Researcher: The target is the addiction module antidote protein from Gammaproteobacteria: MTIRNVRHTHTEMLKDLNVAAEYLNEALEGDDPAVVLMALRNIAEAQEDGISGLAERASLGRESMYKMLSSSGNPKLSSFVKLMHGLGLKIQVQPDAAHASR

The starting antibody Fv, numbered sequentially along each chain, is: VH: QVQLVQSGAEVKKPGSSVKVSCKASGGTLDDYAVSWVRQAPGQGLEYLGYIDPNYDIIRYNQKFKGRVTITADKSTSTAYMELSSLRSEDTAVYYCARHPLFSPFAGVDYYWGQGTMVTVSS VL: DVVMTQSPLSLPVTLGQPASISCRSSQSLVRRSGNSPLYWFQQRPGQSPRRLIYKASERDSGVPDRFSGSGSGTDFTLKISRVEAEDVGVYYCMQNKQQRWTFGQGTKLEIK

Predicted complex (target, then binder):
């Protein structure tokens, strides 16, 4: 079953990869996997080739992608990395500036 | 033009509960979060929590430890906040606000409800 | 939680003169994007809050250009270049890091 939402300004803005990266990084700052998965789902739904096209680019099953991106999903690290590459996003880590500036 | 219309003022006894509604008129809750904030008389603003009804994501300020319940009904574009086990220090104006959850979208206007006065007294 | 500290808490100003309100956060609000999650709200007497500034420095729609925000990291400032009678009210800074709002204590602006 295809999930359909009325899409507004958010979907159009998320087609810009720099906006999508900023959005996802902000979600990751929280200690809340459900919010991260919501952000990923919104980015995936904004893709020009849709969730099916993204799933193919990421080498992930379409139904598996819907399940892992649900609010109760828990994707494997390998699936998360595949999603990032499929989206054209790069994962980086940095020291927490709050700890470094003590 | 979007308006958030809140339910009317309430006078409650200690130990009871109150449920405040917040209806989006002339607009929708789709793609938005609804946050709840209160303001005790003569005091500053205090955050209670939010709901993103598109994804059933609900998060609370830990200060309230299960006394706050936030819900939404997308079909009526209405959000609700229920506060239980009321105490006199819960006397405040309660506001709802519809806003995008994340800063890349922050240029979209924030809309606030008119406020709902809740008075807790014996 | 991120603690937001405003100063001054009371700000009497002569009409037509500038006003400046400071807001400091207990944690850095720096981001690579430059989009600090720092907001300024105005609350006129008897009214709901109104957003003035988002992303530390961006004016909201319909906000007069005499209002400006600046700052990054932990130090932020709201300035009013020429105070008008309609500017009376309480001003709050707020942060939204980690999708959790915290507010400063508020600064009450009054006309002398």
């Amino acid at each position: 079953m295809t999930i359909r939402n009325v899409r507004h300004t958010h979907t159009e803005m998320l087609k810009d990869l720099n906006v999508a990266a900023e959005y996802l990084n902000e979600a990751l700052e929280g200690d809340d996997p459900a919010v991260v998965l919501m952000a990923l789902r919104n980015i995936a739904e904004a893709q020009e080739d849709g969730i099916s096209g993204l799933a193919e680019r990421a080498s992930l099953g379409r139904e598996s992608m819907y399940k892992m991106l649900s609010s109760s999903g828990n994707p494997k690290l390998s699936s998360f990395v595949k999603l990032m590459h499929g989206l054209g996003l790069k994962i980086q880590v940095q020291p927490d500036a709050a700890h470094a500036s003590r | 033009q979007v308006q958030l219309v809140q339910s009317g003022a309430e006078v409650k006894k200690p130990g009871s509960s109150v449920k405040v509604s917040c209806k989006a008129s002339g607009g929708t809750l789709d793609d938005y979060a609804v946050s709840w904030v209160r303001q005790a008389p003569g005091q500053g603003l205090e955050y209670l929590g939010y709901i993103d009804p598109n994804y059933d994501i609900i998060r609370y300020n830990q200060k309230f430890k299960g006394r706050v319940t936030i819900t939404a009904d997308k079909s009526t574009s209405t959000a609700y906040m229920e506060l239980s086990s009321l105490r006199s220090e819960d006397t405040a104006v309660y506001y709802c606000a519809r806003h995008p959850l994340f800063s890349p979208f922050a240029g979209v206007d924030y809309y606030w409800g008119q406020g709902t006065m809740v008075t807790v007294s014996s | 939680d991120v603690v937001m500290t405003q100063s001054p808490l009371s700000l009497p100003v002569t009409l037509g003169q500038p006003a400046s309100i400071s807001c400091r956060s207990s944690q850095s609000l720096v981001r690579r994007s430059g989009n600090s999650p720092l907001y300024w709200f105005q609350q006129r007497p008897g009214q709901s809050p109104r957003r003035l500034i988002y992303k530390a420095s961006e004016r909201d729609s319909g906000v007069p250009d005499r209002f400006s925000g600046s700052g990054s990291g932990t130090d932020f400032t709201l300035k009013i270049s020429r105070v008008e009678a309609e500017d009376v009210g309480v001003y709050y800074c707020m942060q939204n890091k980690q999708q959790r709002w915290t507010f400063g204590q508020g600064t009450k602006l009054e006309i002398k």

Modeller: All structures and binding effects here are computed predictions, not laboratory measurements.

Researcher: The first design combines VH R59S in CDR-H2 with VH F102H in CDR-H3. How does it compare with the start?

Modeller: It is a far poorer predicted binder. In the start, VH R59 forms a salt bridge with target D32, and VH F102 sits against target Y23, E26, A27, V35 and M38. The edited Fv cannot be placed reliably, so its contacts are unknown. Removing a charge pair or putting polar histidine in a largely hydrophobic patch could be responsible, but this design cannot separate the two.

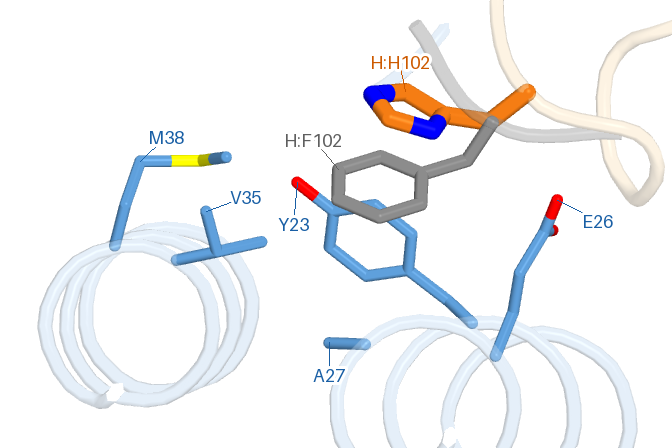
VH F102H is shown with target Y23, E26, A27, V35 and M38, the old side chain in gray, the new in orange and the target's residues in blue. Only one of the repeated predictions is pictured each time, with dashes for its possible hydrogen bonds; the description keeps to bonds found in a majority of the models.

Researcher: What about VH D31G, in CDR-H1?

Modeller: Predicted binding is about the same, so the start remains the incumbent. The aspartate hydrogen bonds to the backbone of target H8, while its own backbone bonds to target H10. Glycine only grazes target V6, R7 and H10. However, VH Y32 now meets target V6 and VH N54 bonds to target R7, which may compensate, although VH Y55 loses touch with target R41.

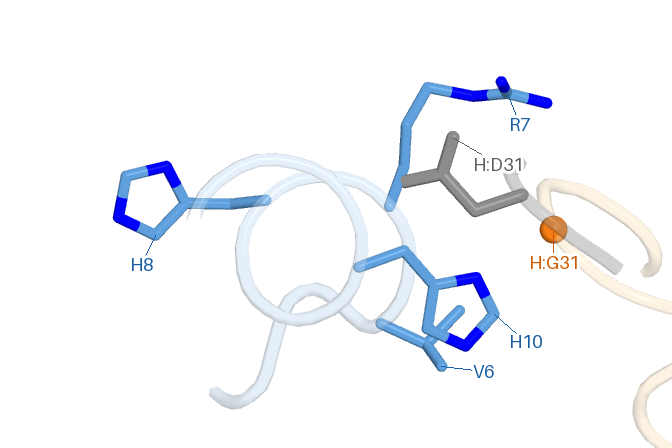
VH D31G is shown beside target V6, R7, H8 and H10.

Researcher: And VH D31N together with VL R32S, in CDR-L1?

Modeller: The pair is computed to be neutral and is not kept. Asparagine trades the aspartate's hydrogen bonds for one to target R7 and still rests against target H10. VL R32 contacts target Q94, whereas the serine just brushes target N25. Neither original side chain appears essential.

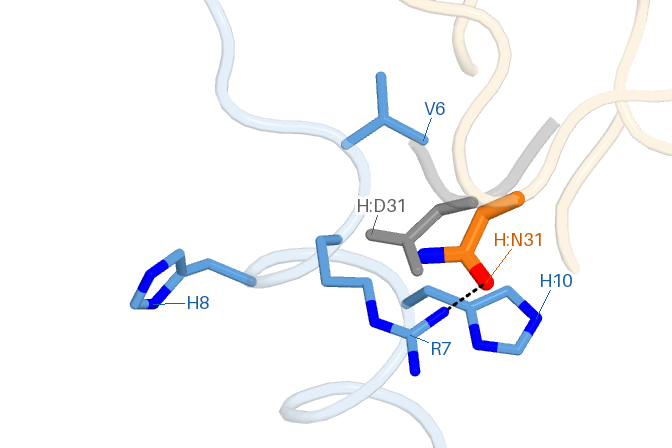
VH D31N appears with target V6, R7, H8 and H10.

Researcher: How does VH I57P in CDR-H2 fare alongside VH F105N in CDR-H3?

Modeller: That is a large predicted loss. VH I57 normally covers target V35 and M38, and VH F105 lies among target H10, M13, L14 and Y23. No dependable arrangement emerges for the edited complex. Proline may distort the backbone, and asparagine is a small, polar substitute for an aromatic ring, but the blame cannot be assigned to either alone.

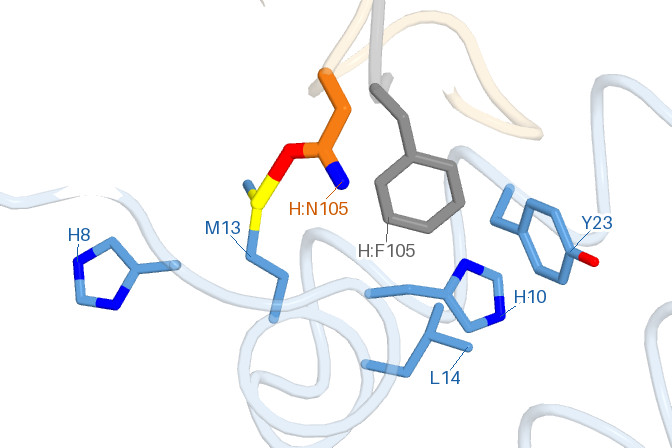
VH F105N is drawn among target H8, H10, M13, L14 and Y23.

Researcher: Suppose VH D31G is paired with VH P104R, in CDR-H3.

Modeller: This is a better predicted binder, and both edits enter the incumbent. Proline lies against target E22 and Y23. Arginine reaches target V19, forms a salt bridge with target E22 and bonds through its backbone to target E26, using an amide hydrogen that proline lacks. VH G31 again makes little contact, while VH Y32 and N54 pick up target V6 and R7. Since D31G alone is neutral, P104R probably supplies the gain.

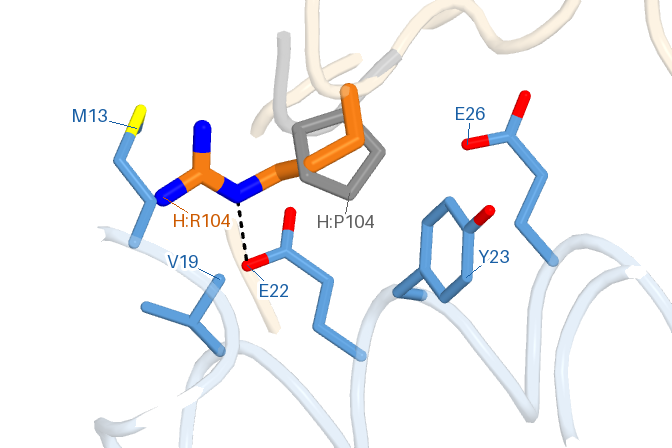
VH P104R is shown with target M13, V19, E22, Y23 and E26.

Researcher: What does VL Q27R, in CDR-L1, do on that background?

Modeller: It makes no appreciable predicted difference, and the incumbent stands. Glutamine touches target A98, near the C-terminus, while arginine finds no lasting partner. That contact seems to contribute little.

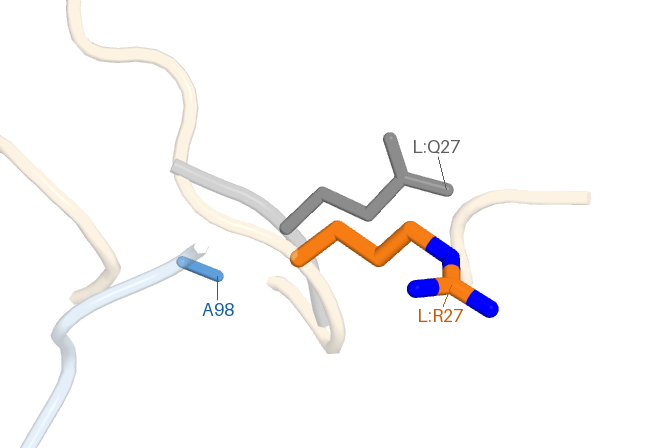
VL Q27R appears with target A98.

Researcher: And VH G107F, in CDR-H3?

Modeller: The edit is computed to be favorable and is carried forward. Glycine has no consistent contact with the target. Phenylalanine lies against target M1, I3 and M13, and its backbone hydrogen bonds to that of M1. The likely benefit is that the ring buries hydrophobic surface that glycine, with no side chain, leaves uncovered.

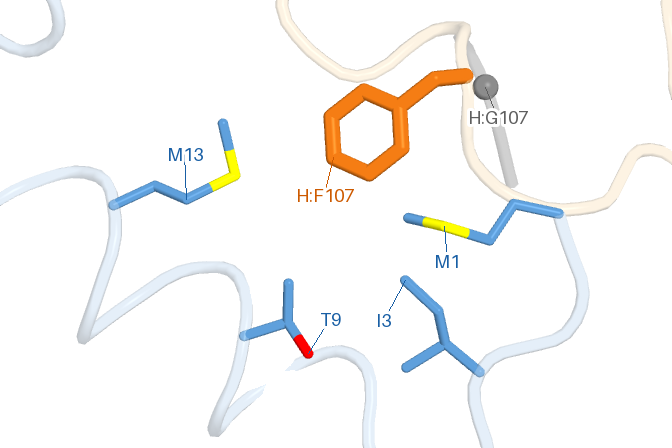
VH G107F is drawn with target M1, I3, T9 and M13.

Researcher: What happens with VL E58N, in CDR-L2?

Modeller: Predicted binding holds level, so the glutamate stays. Neither residue engages the target in a sustained way, which is probably why removing the charge matters so little.

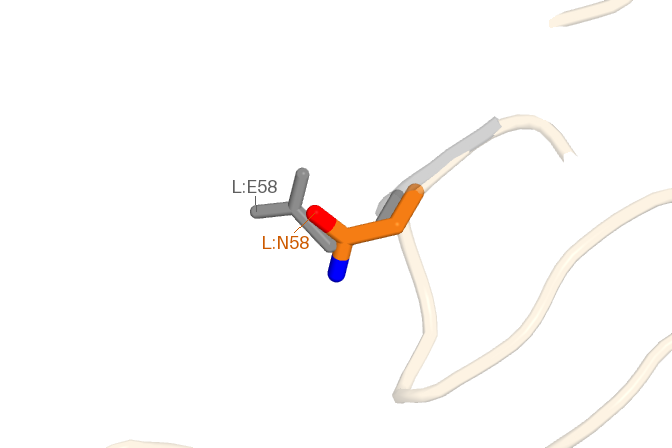
VL E58N is shown with no target residue near enough to draw.

Researcher: How about VL R32S on its own?

Modeller: It is computed to be neutral and is set aside. In the incumbent the arginine only skims target Q94, and serine has no stable contact, so there seems to be little at stake here.

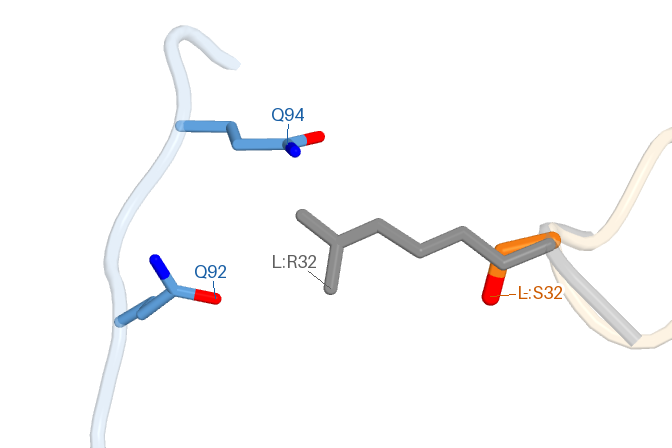
VL R32S appears with target Q92 and Q94.

Researcher: What is the result of VH F102I?

Modeller: There is neither a predicted gain nor a loss, and phenylalanine is retained. Isoleucine meets the same target residues: Y23, E26, A27, V35 and M38. Nearby, VH L101 picks up target V35 and VH R104 picks up target Y23, while VH F107 loses target I3 and VL S33 loses its hydrogen bond to target E22. This patch apparently accepts a branched hydrophobic side chain as readily as a ring.

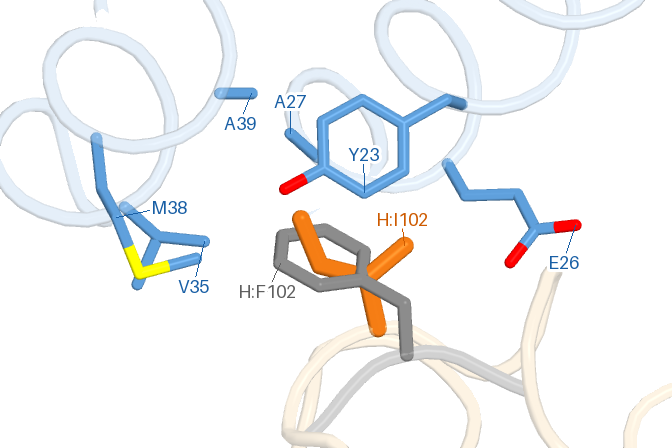
VH F102I is shown among target Y23, E26, A27, V35, M38 and A39.

Researcher: And the neighboring position, with VH L101R?

Modeller: That is computed to be strongly unfavorable. Leucine makes only glancing contact with target M38, whereas arginine lies against target V35. Elsewhere, VH F107 loses target I3 and VL Q99 loses target V35. These small shifts hardly explain so large an effect. One possibility is the cost of stripping water from a charged group beside a hydrophobic patch, with no salt bridge in return.

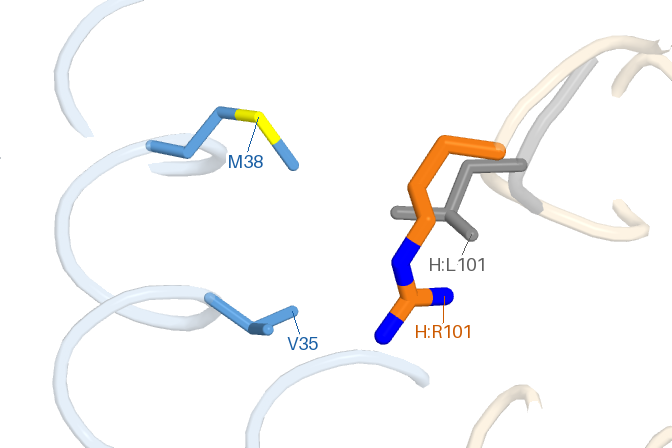
VH L101R is drawn beside target V35 and M38.

Researcher: What comes of combining VL S33N in CDR-L1 with VL Q99G in CDR-L3?

Modeller: The result is a much poorer predicted binder. VL S33 hydrogen bonds to target E22 and VL Q99 touches target V35, but neither replacement keeps hold of the target. VL Q98 also loses its bond to the backbone of target E29. Asparagine may fit badly where serine sits, or glycine may loosen CDR-L3; their separate effects are unresolved.

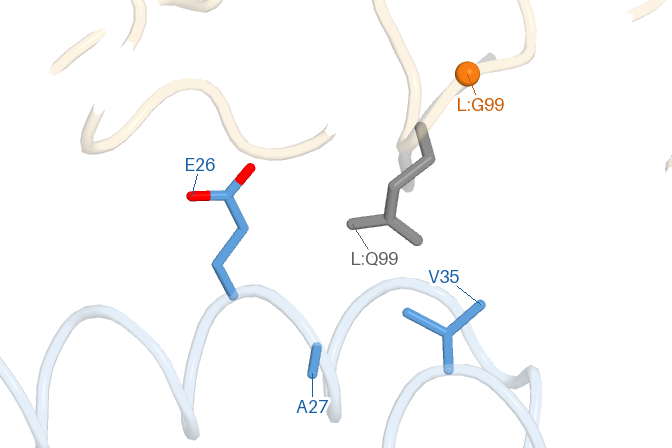
VL Q99G appears with target E26, A27 and V35.

Researcher: Back in CDR-H1, how does VH G31T do?

Modeller: It brings a predicted loss, so glycine stays. Glycine lightly brushes target V6 and R7, while threonine rests more fully on R7, and VL Q99 loses target V35. The contacts give no clear explanation. As aspartate and asparagine seem tolerated in earlier designs, threonine's branching close to the backbone may be what suits this loop poorly.

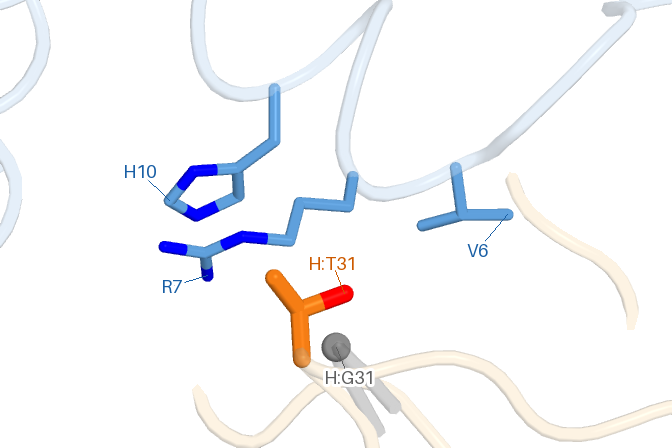
VH G31T is shown with target V6, R7 and H10.

Researcher: What about VH R104L?

Modeller: A predicted gain, which makes this design the incumbent. Leucine gives up arginine's salt bridge to target E22 and its contact with target V19. It lies against target E22 and Y23, as proline does, yet keeps the backbone bond to target E26. Meanwhile VL K97 gains target E29 and VL Q99 loses target V35. The salt bridge thus looks dispensable. A free backbone amide combined with nonpolar packing would explain leucine's lead over both earlier residues.

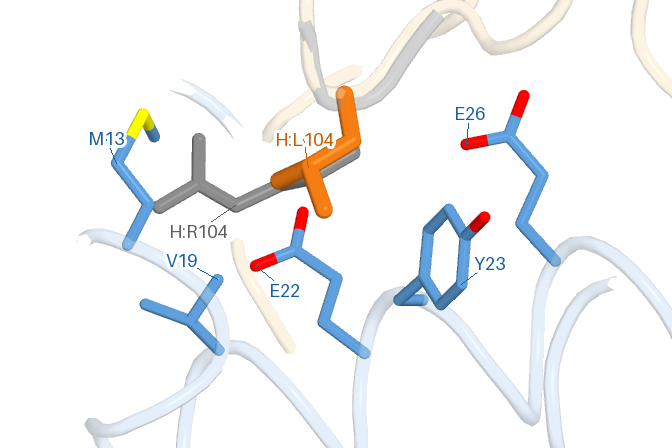
VH R104L is drawn with target M13, V19, E22, Y23 and E26.

Researcher: How does VH N54W, in CDR-H2, compare?

Modeller: It is about equal as a predicted binder and is not adopted. Tryptophan, like asparagine, scarcely reaches target R7, so its bulk seems to go unused. VH Y55 stops packing against target N42 and VL N35 loses its bond to target E22, without evident cost.

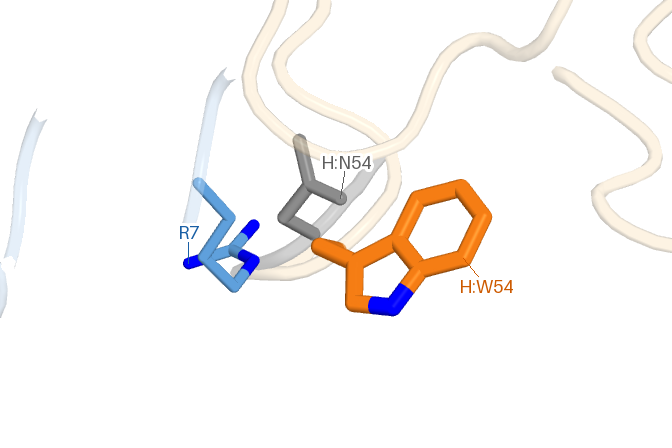
VH N54W appears beside target R7.

Researcher: And VL Q98N, in CDR-L3?

Modeller: The computed effect is neutral, leaving the incumbent in place. Glutamine bonds to the backbone of target E29 and touches target G30, whereas the shorter asparagine simply leans on E29. VL R31 loses its salt bridge to target E29, and VH Y55 its packing against target N42. A new bond from VL R100 to the backbone of target G30 may offset these losses.

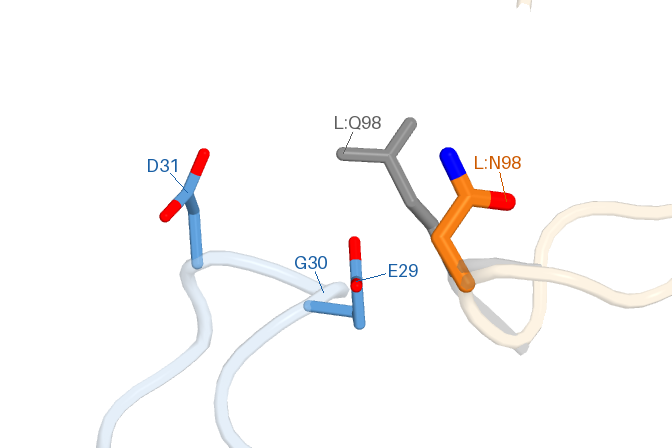
VL Q98N is shown with target E29, G30 and D31.

Researcher: What does VH L101Y do?

Modeller: It gives a poorer predicted binder. Leucine now sits against target M38, and tyrosine covers both M38 and V35. VH F107 gains target T9 and VL R31 adds packing against target E29, but VL K97 loses that residue and VL Q99 loses its bond to the backbone of target E26. Taken with the arginine result, this suggests that larger, more polar residues here disturb the surrounding interface.

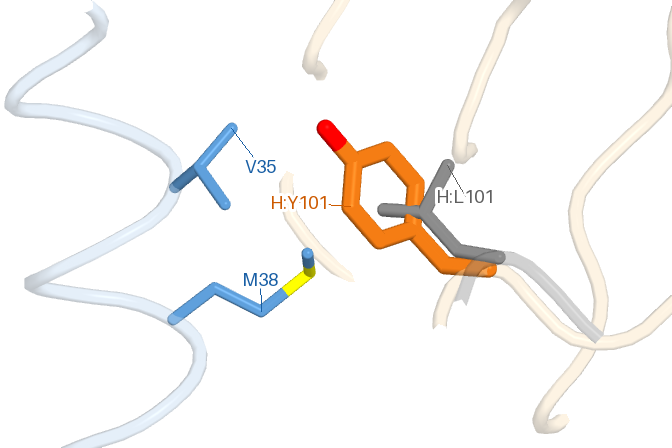
VH L101Y is drawn with target V35 and M38.

Researcher: And VH R59S by itself?

Modeller: Predicted binding is essentially unchanged, and arginine is kept. The salt bridge to target D32 disappears and serine makes no steady contact, but VL R100 forms a salt bridge with target D31, perhaps in compensation. This points to VH F102H as the likelier cause of the first design's large loss, though the backgrounds differ.

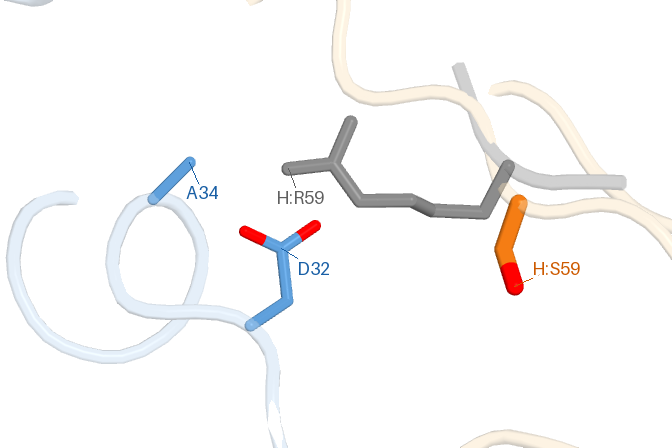
VH R59S appears with target D32 and A34.

Researcher: Which design ranks highest overall?

Modeller: The one with VH D31G, P104L and G107F and an unchanged VL, a far better predicted binder than the start: VH: QVQLVQSGAEVKKPGSSVKVSCKASGGTLDGYAVSWVRQAPGQGLEYLGYIDPNYDIIRYNQKFKGRVTITADKSTSTAYMELSSLRSEDTAVYYCARHPLFSLFAFVDYYWGQGTMVTVSS VL: DVVMTQSPLSLPVTLGQPASISCRSSQSLVRRSGNSPLYWFQQRPGQSPRRLIYKASERDSGVPDRFSGSGSGTDFTLKISRVEAEDVGVYYCMQNKQQRWTFGQGTKLEIK

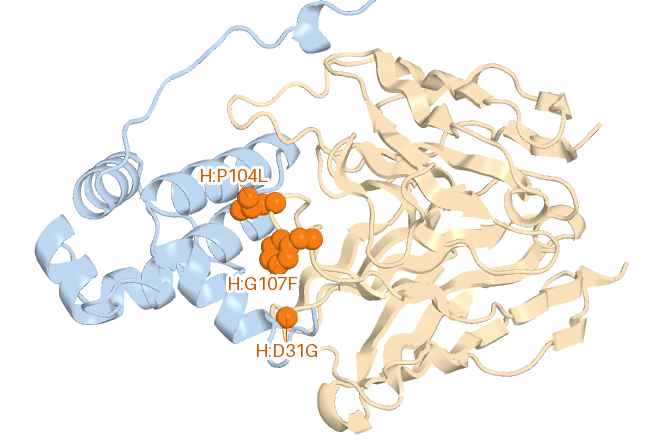
The whole final complex is shown with the target in pale blue, the binder in pale orange and the side chains that differ from the start as orange spheres.

Researcher: So what does this target want from a binder?

Modeller: The predictions favor a hydrophobic CDR-H3 laid against the target's helices, an interface modelled with confidence in the final design. Phenylalanine or isoleucine at VH 102 covers the patch around target Y23, V35 and M38, with VH L101, Y55 and I57 also meeting M38. VH F105 covers target H10, M13, L14 and Y23, and phenylalanine is preferred to glycine at VH 107, beside target M13. At VH 104, leucine does best of the three residues compared.

Polar partners serve the target's acidic residues. VH S103 and the backbone of VH L104 bond to target E26, and VL R31 pairs with target E26 and E29. VL S33 and N35 bond to target E22, while VL Q98 and Q99 bond to the target's backbone.

The predictions disfavor arginine or tyrosine at VH 101, threonine at VH 31 and probably histidine at VH 102. They also disfavor VH I57P with F105N, and VL S33N with Q99G, each judged only as a pair. The single edits at VH 54 and 59 and VL 27, 32, 58 and 98 change little. Overall, predicted binding seems to benefit most from well-fitted nonpolar side chains in CDR-H3 that preserve the hydrogen bonds around them.